Editing a nanobody against a TFIIB-type zinc ribbon protein

The target, a TFIIB-type zinc ribbon-containing protein from Methanomicrobia: MEEDFSIEPDEKMIKVCPVCGNSDLYYEAGGYMGMVYHCKNCGYIGSLVVEANEEMIKKIKEDYRSEKDKKNE

The starting nanobody: QVQLVESGGGLVQAGGSLRLSCAASGYVSDILVVGWFRQAPGKEREGVAAMYMISGVALYADSVKGRFTISRDKGKNTVYLQMDSLKPEDTATYYCAAIRIERGLAISMHWGQGTQVTVSS

The target site combines a largely nonpolar patch of loop and strand (Pro18, Val19, Tyr44, Leu48, Val50) with a helical stretch rich in charge (Met56, Lys59, Ile60, Asp63, Tyr64, Glu67), followed by Lys71. The nanobody meets it with all three binding loops, CDR1 to CDR3, and framework Phe37. Numbering is sequential along each chain, not by an antibody scheme. All structures and outcomes here are computed, not measured in a laboratory. Each step edits the baseline, the best nanobody so far.

Step 1. What Ile101 to Glu and Arg103 to Glu do to predicted binding is weaken it greatly. In CDR3, Ile101 rests against target Tyr64 and hydrogen-bonds through its backbone to Lys71, while Arg103 only grazes the target. The variant has no reliable placement. Putting a charge at a nonpolar contact may be costly, but the two edits cannot be separated.

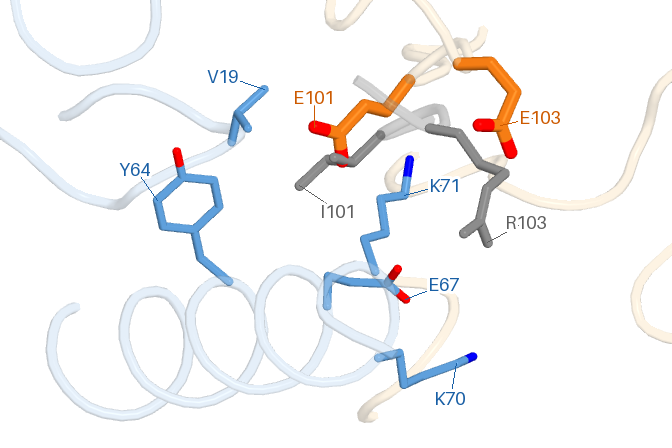
Ile101 to Glu and Arg103 to Glu near target Tyr64, Lys70 and Lys71, with old side chains gray, new ones orange and target residues blue. Only one of the repeated predictions is pictured each time, with dashes for its possible hydrogen bonds; the text goes by what most predictions agree on, which may be fewer bonds.

Step 2. For Gly56 to Asp with Ile99 to Phe, predicted binding is about steady. Position 56 in CDR2 makes no lasting contact either way. In CDR3, Ile99 touches target Pro18 and Tyr44, whereas Phe touches Tyr44 and Leu48. One nonpolar contact replaces another, and the baseline stands.

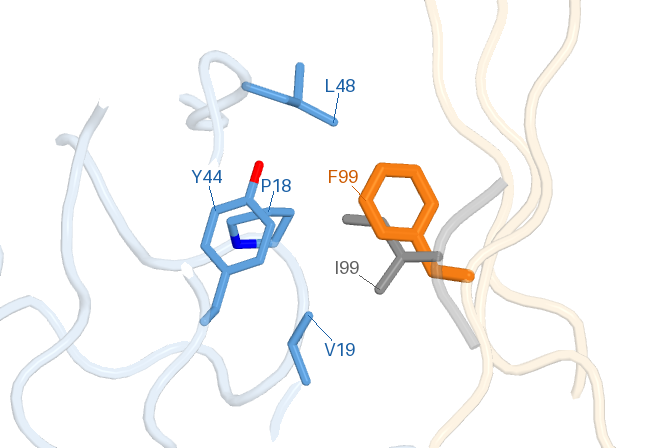
Ile99 to Phe beside target Pro18, Tyr44 and Leu48.

Step 3. Tyr52 to Trp and Leu59 to Ile, both in CDR2, move predicted binding upward. Trp keeps tyrosine's hydrogen bond to the target's Pro18 backbone and its contacts with Pro18, Ile60 and Asp63, while adding Val50 and Met56. Ile59 retains target Met56 and trades Ala52 for Val50. The larger ring plausibly covers more nonpolar surface, though either edit may contribute. Both enter the baseline.

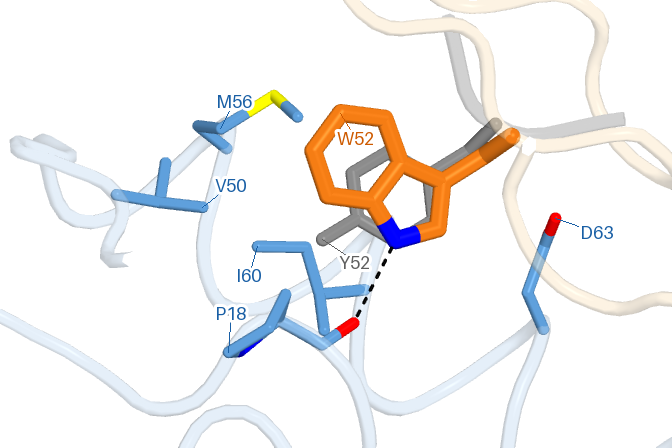
Tyr52 to Trp among target Pro18, Val50, Met56, Ile60 and Asp63.

Step 4. With Leu105 to Trp and Met109 to Arg, predicted affinity trails the baseline by a wide margin. In CDR3, Trp105 keeps target Lys68 but exchanges Lys71 for Asn72. Arg109 hydrogen-bonds to the target's Ile45 backbone, which methionine only skims, and binder Trp52 loses target Met56. These shifts do not explain so large a drop, and both edits are discarded.

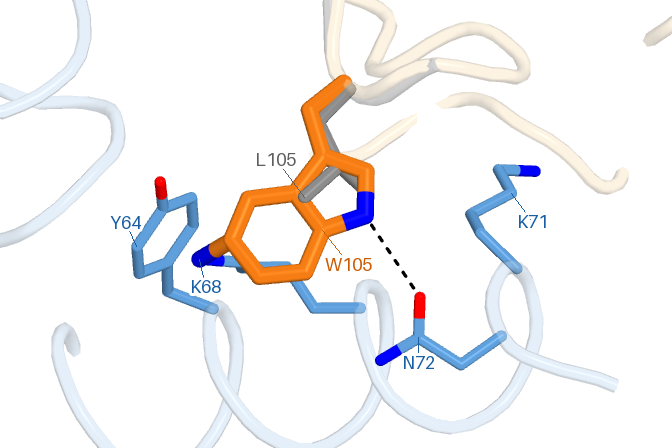
Leu105 to Trp near target Lys68, Lys71 and Asn72.

Step 5. The calculations indicate that Ala50 to Arg with Ile101 to Thr strongly disfavors complex formation. CDR2's Ala50 lies just within reach of target Leu48, and Ile101 contacts target Val19, Tyr64, Glu67 and Lys71. No dependable complex emerges. A long, charged arginine may fit poorly beside leucine, and threonine offers less nonpolar surface than isoleucine.

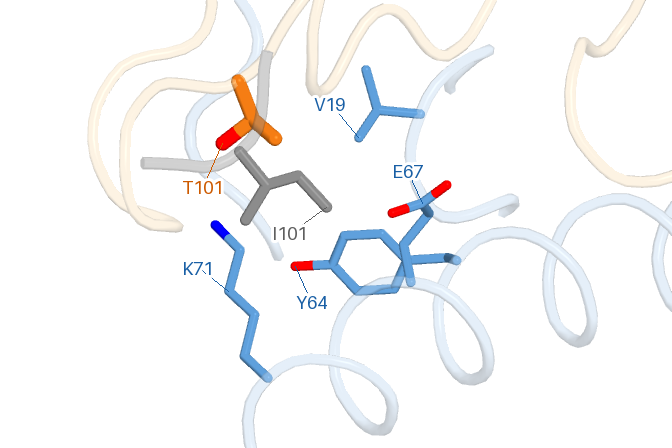
Ile101 to Thr near target Val19, Tyr64, Glu67 and Lys71.

Step 6. Val33 to Ser and Ile99 to Glu are predicted to weaken binding sharply. CDR1's Val33 sits at the fringe of target Pro18 and Leu48, and Ile99 lies against Pro18 and Tyr44. The variant's position is uncertain, but both edits bring polar groups to a nonpolar patch, where shedding their water would probably cost more than it returns.

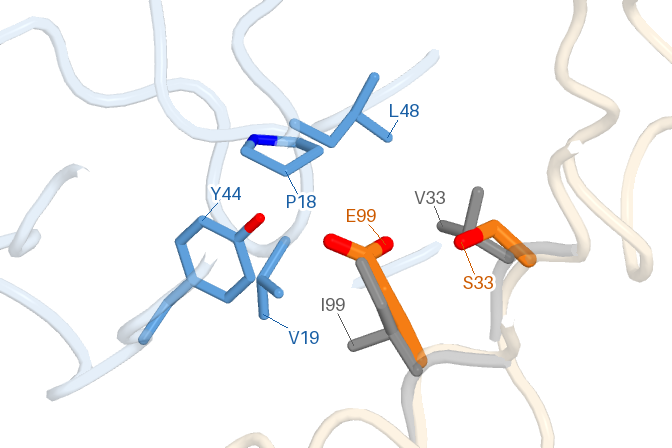
Val33 to Ser and Ile99 to Glu, overlaid on the baseline pose near target Pro18, Tyr44 and Leu48.

Step 7. For Asp30 to Thr with Ser55 to Ile, predicted binding is much lower. Thr30 in CDR1 gives up aspartate's salt bridge to target Lys71. In CDR2, Ile55 touches target Lys59 and Asp63, but serine's side-chain and backbone hydrogen bonds to Asp63 are gone. Binder Leu32, Trp52 and Ile54 also lose interactions with Asp63, suggesting that serine helps seat its neighbors.

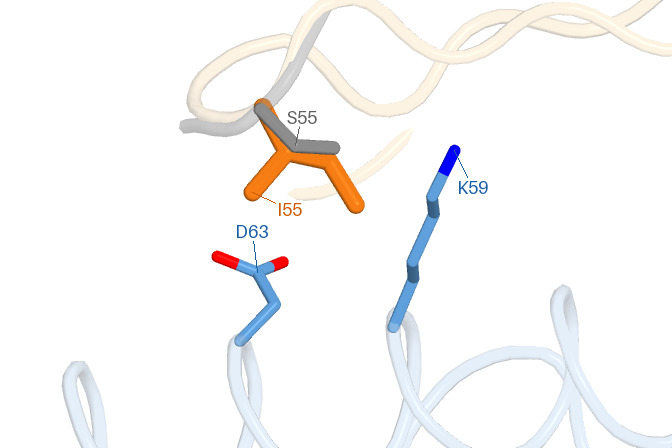
Ser55 to Ile beside target Lys59 and Asp63.

Step 8. Asp30 to Lys and Ile101 to Phe leave predicted binding roughly level. Lys30 forfeits the salt bridge to target Lys71, but lies against Glu67, whose negative charge aspartate shares. Phe101 keeps target Tyr64 and Glu67, adds Lys68, and loses Val19 and Lys71. Gains and losses may cancel, and neither edit is kept.

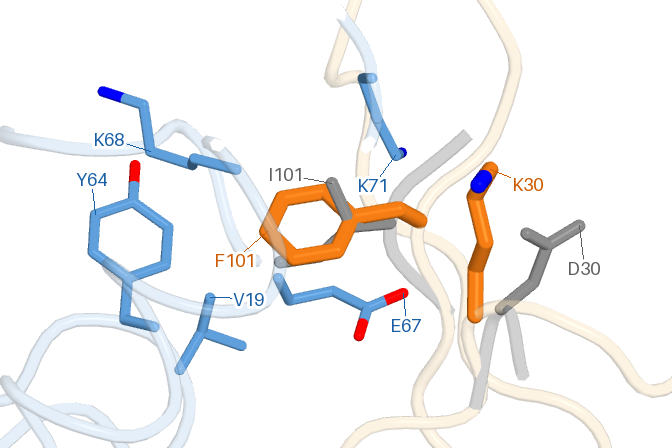
Asp30 to Lys and Ile101 to Phe near target Tyr64, Glu67, Lys68 and Lys71.

Step 9. With Ala50 to Asp and Ser55 to Tyr, predicted affinity falls far below the baseline. The model cannot place this variant with confidence. Aspartate would bring charge near target Leu48, and tyrosine may be too long to reproduce serine's close hydrogen bonding to target Asp63. Either could be responsible.

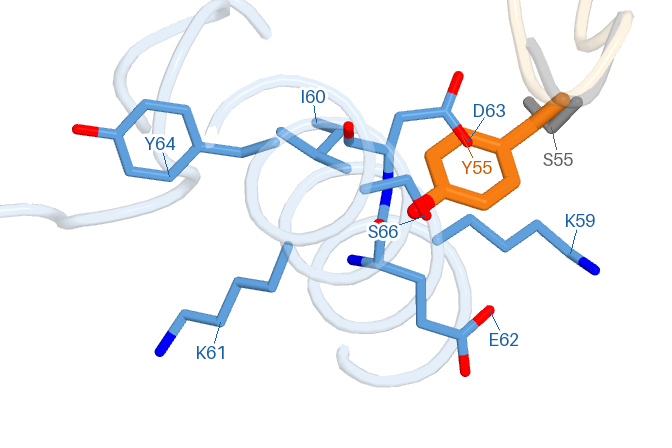
Ser55 to Tyr, overlaid on the baseline pose near target Lys59, Asp63 and Ser66.

Step 10. In the calculations, Ser55 to Asp with Leu105 to Phe heavily disfavors the complex. Asp55 gains a salt bridge to target Lys59, but sets a like charge beside Asp63 in place of serine's hydrogen bonds. Binder Leu32, Trp52 and Ile54 again lose interactions with Asp63. Phe105 keeps target Lys68 and Lys71 and adds Asn72, so position 55 is the likelier cause.

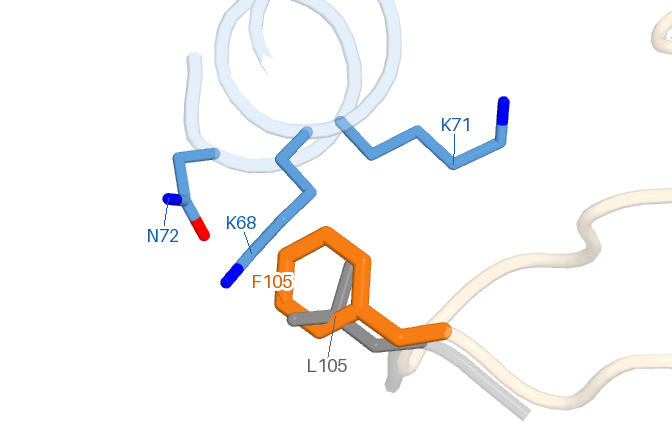
Leu105 to Phe beside target Lys68, Lys71 and Asn72.

Step 11. What Ser55 to Tyr and Ile59 to Gly do to modelled binding is weaken it severely. No trustworthy arrangement is found. Besides replacing the serine that bonds to target Asp63, the pair removes the side chain covering target Val50 and Met56, so CDR2 may lose both polar and nonpolar support.

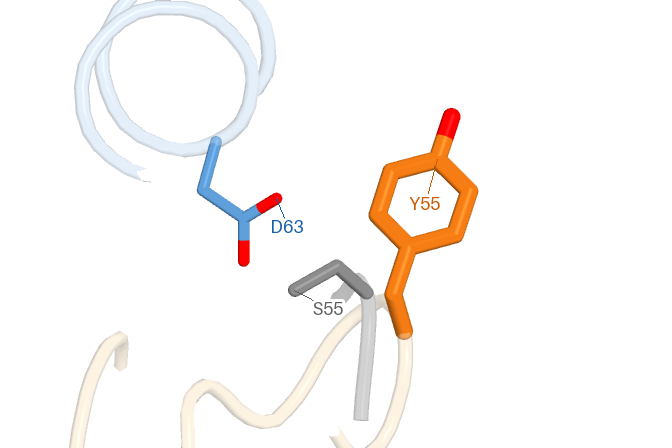
Ser55 to Tyr, overlaid on the baseline pose beside target Asp63.

Step 12. For Trp52 to Phe with Ser55 to His, predicted binding is lower. Phenylalanine has no side-chain donor for the target's Pro18 backbone, and it also loses Val50 and Asp63. His55 still hydrogen-bonds to target Asp63, but the backbone bonds from binder positions 54 and 55 disappear. A donor alone apparently does not preserve this network.

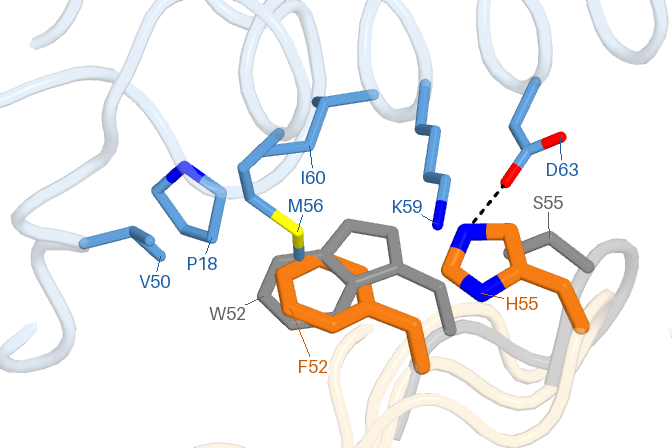
Trp52 to Phe and Ser55 to His near target Pro18, Val50 and Asp63.

Step 13. Asp30 to Ser and Leu105 to Ile move predicted binding in neither direction. Ser30 drops both the salt bridge to target Lys71 and the like-charge pairing with Glu67. Ile105 loses leucine's hold on target Lys68 and Lys71, while binder Ile99 and Met109 pick up contacts around target Gly46 to Leu48. The lysine contacts seem dispensable, and the baseline stays.

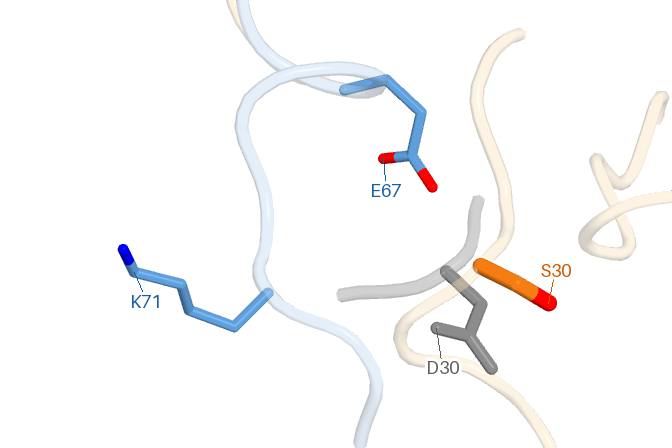
Asp30 to Ser near target Glu67 and Lys71.

Step 14. The predicted affinity conferred by Asp30 to Lys and Val57 to Leu exceeds that of the baseline. Lys30 hydrogen-bonds to the target's Glu67 backbone and removes the like-charge pairing. In CDR2, the longer Leu57 keeps target Met56 and Lys59 and reaches Ile60, although binder Trp52 and Ile59 lose Met56. Step 8 also includes Lys30, with no net gain, which hints at a role for leucine without isolating it. Both edits are carried forward.

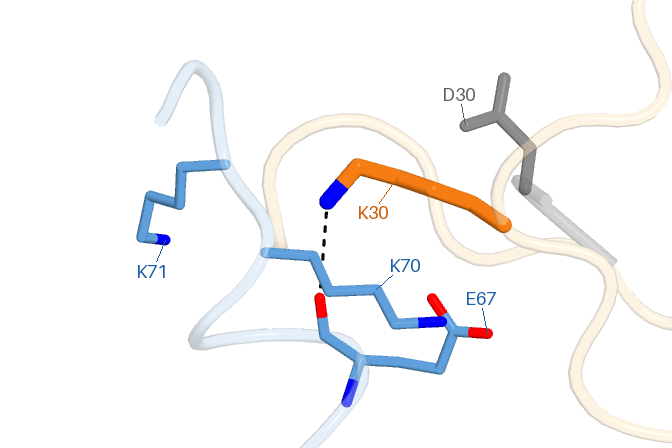
Asp30 to Lys near target Glu67, Lys70 and Lys71.

Step 15. The calculations indicate that Ile31 to Leu with Ile99 to Leu disfavors complex formation. Position 31 in CDR1 only brushes target Glu67 in either form. Leu99 loses target Pro18 and merely grazes Val19 and Tyr44, while binder Lys30 loses its hydrogen bond. Leucine is as large as isoleucine, so shape may matter here. The baseline holds.

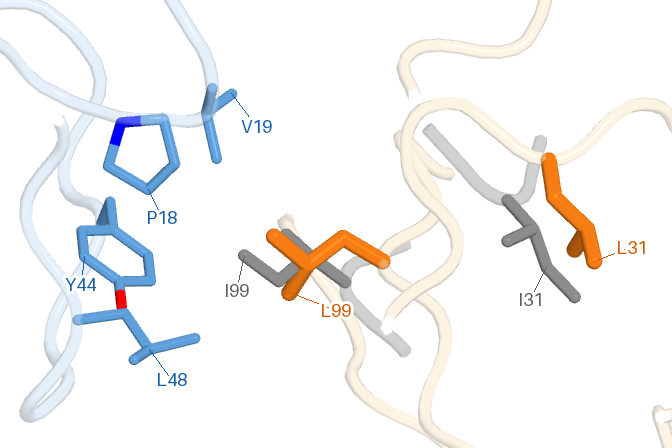
Ile31 to Leu and Ile99 to Leu, with target Pro18, Val19, Tyr44 and Leu48.

Step 16. Lys30 to Pro and Leu32 to Met, both in CDR1, are predicted to weaken binding. Proline cannot donate lysine's hydrogen bond to the target's Glu67 backbone and may constrain the loop. Met32 keeps target Val19 and Glu67 but swaps Asp63 for Tyr64. Neither edit is adopted.

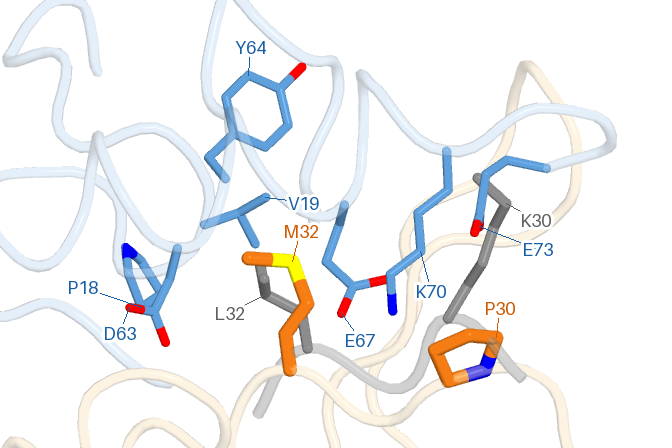
Lys30 to Pro and Leu32 to Met near target Val19, Asp63, Tyr64 and Glu67.

The best design comes from step 14 and carries Lys30, Trp52, Leu57 and Ile59. It is predicted to bind far better than the starting nanobody, with moderate confidence in the modelled interface.

Its sequence: QVQLVESGGGLVQAGGSLRLSCAASGYVSKILVVGWFRQAPGKEREGVAAMWMISGLAIYADSVKGRFTISRDKGKNTVYLQMDSLKPEDTATYYCAAIRIERGLAISMHWGQGTQVTVSS

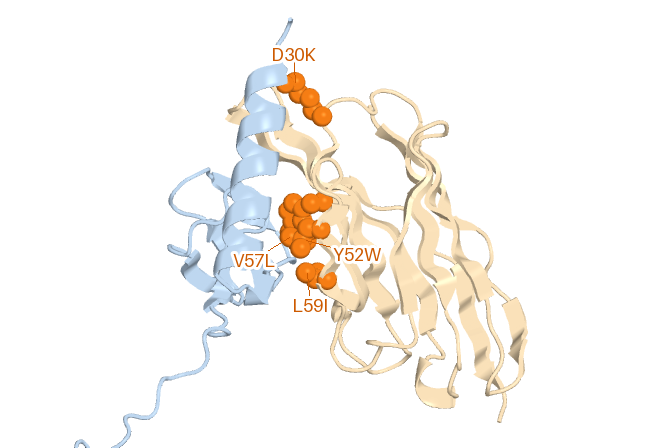
The whole final complex, with the target pale blue, the nanobody pale orange and side chains that differ from the start as orange spheres.

What does this target want? Since every step pairs two edits, preferences at single positions are inferences. The predictions favor a CDR2 anchored on target Asp63 by the small Ser55 and the backbone of Ile54. Around that anchor, they favor a large aromatic hydrogen-bond donor at binder position 52, facing target Pro18, and branched nonpolar residues at 57 and 59, covering target Met56, Ile60 and Val50.

They also favor nonpolar side chains at binder positions 99, against target Pro18 and Tyr44, and 101, against target Tyr64. Ile suits both, and Phe appears tolerated. Binder Leu32 and Ile107 flank target Val19, and binder Phe37 meets target Leu48. Position 30 is more permissive, with Lys a reasonable choice near target Glu67.

The predictions argue against replacing binder Ser55 with anything bulkier or acidic, putting charge at binder positions 50, 99 or 101, and giving up the hydrogen-bond network around target Asp63 for a new salt bridge.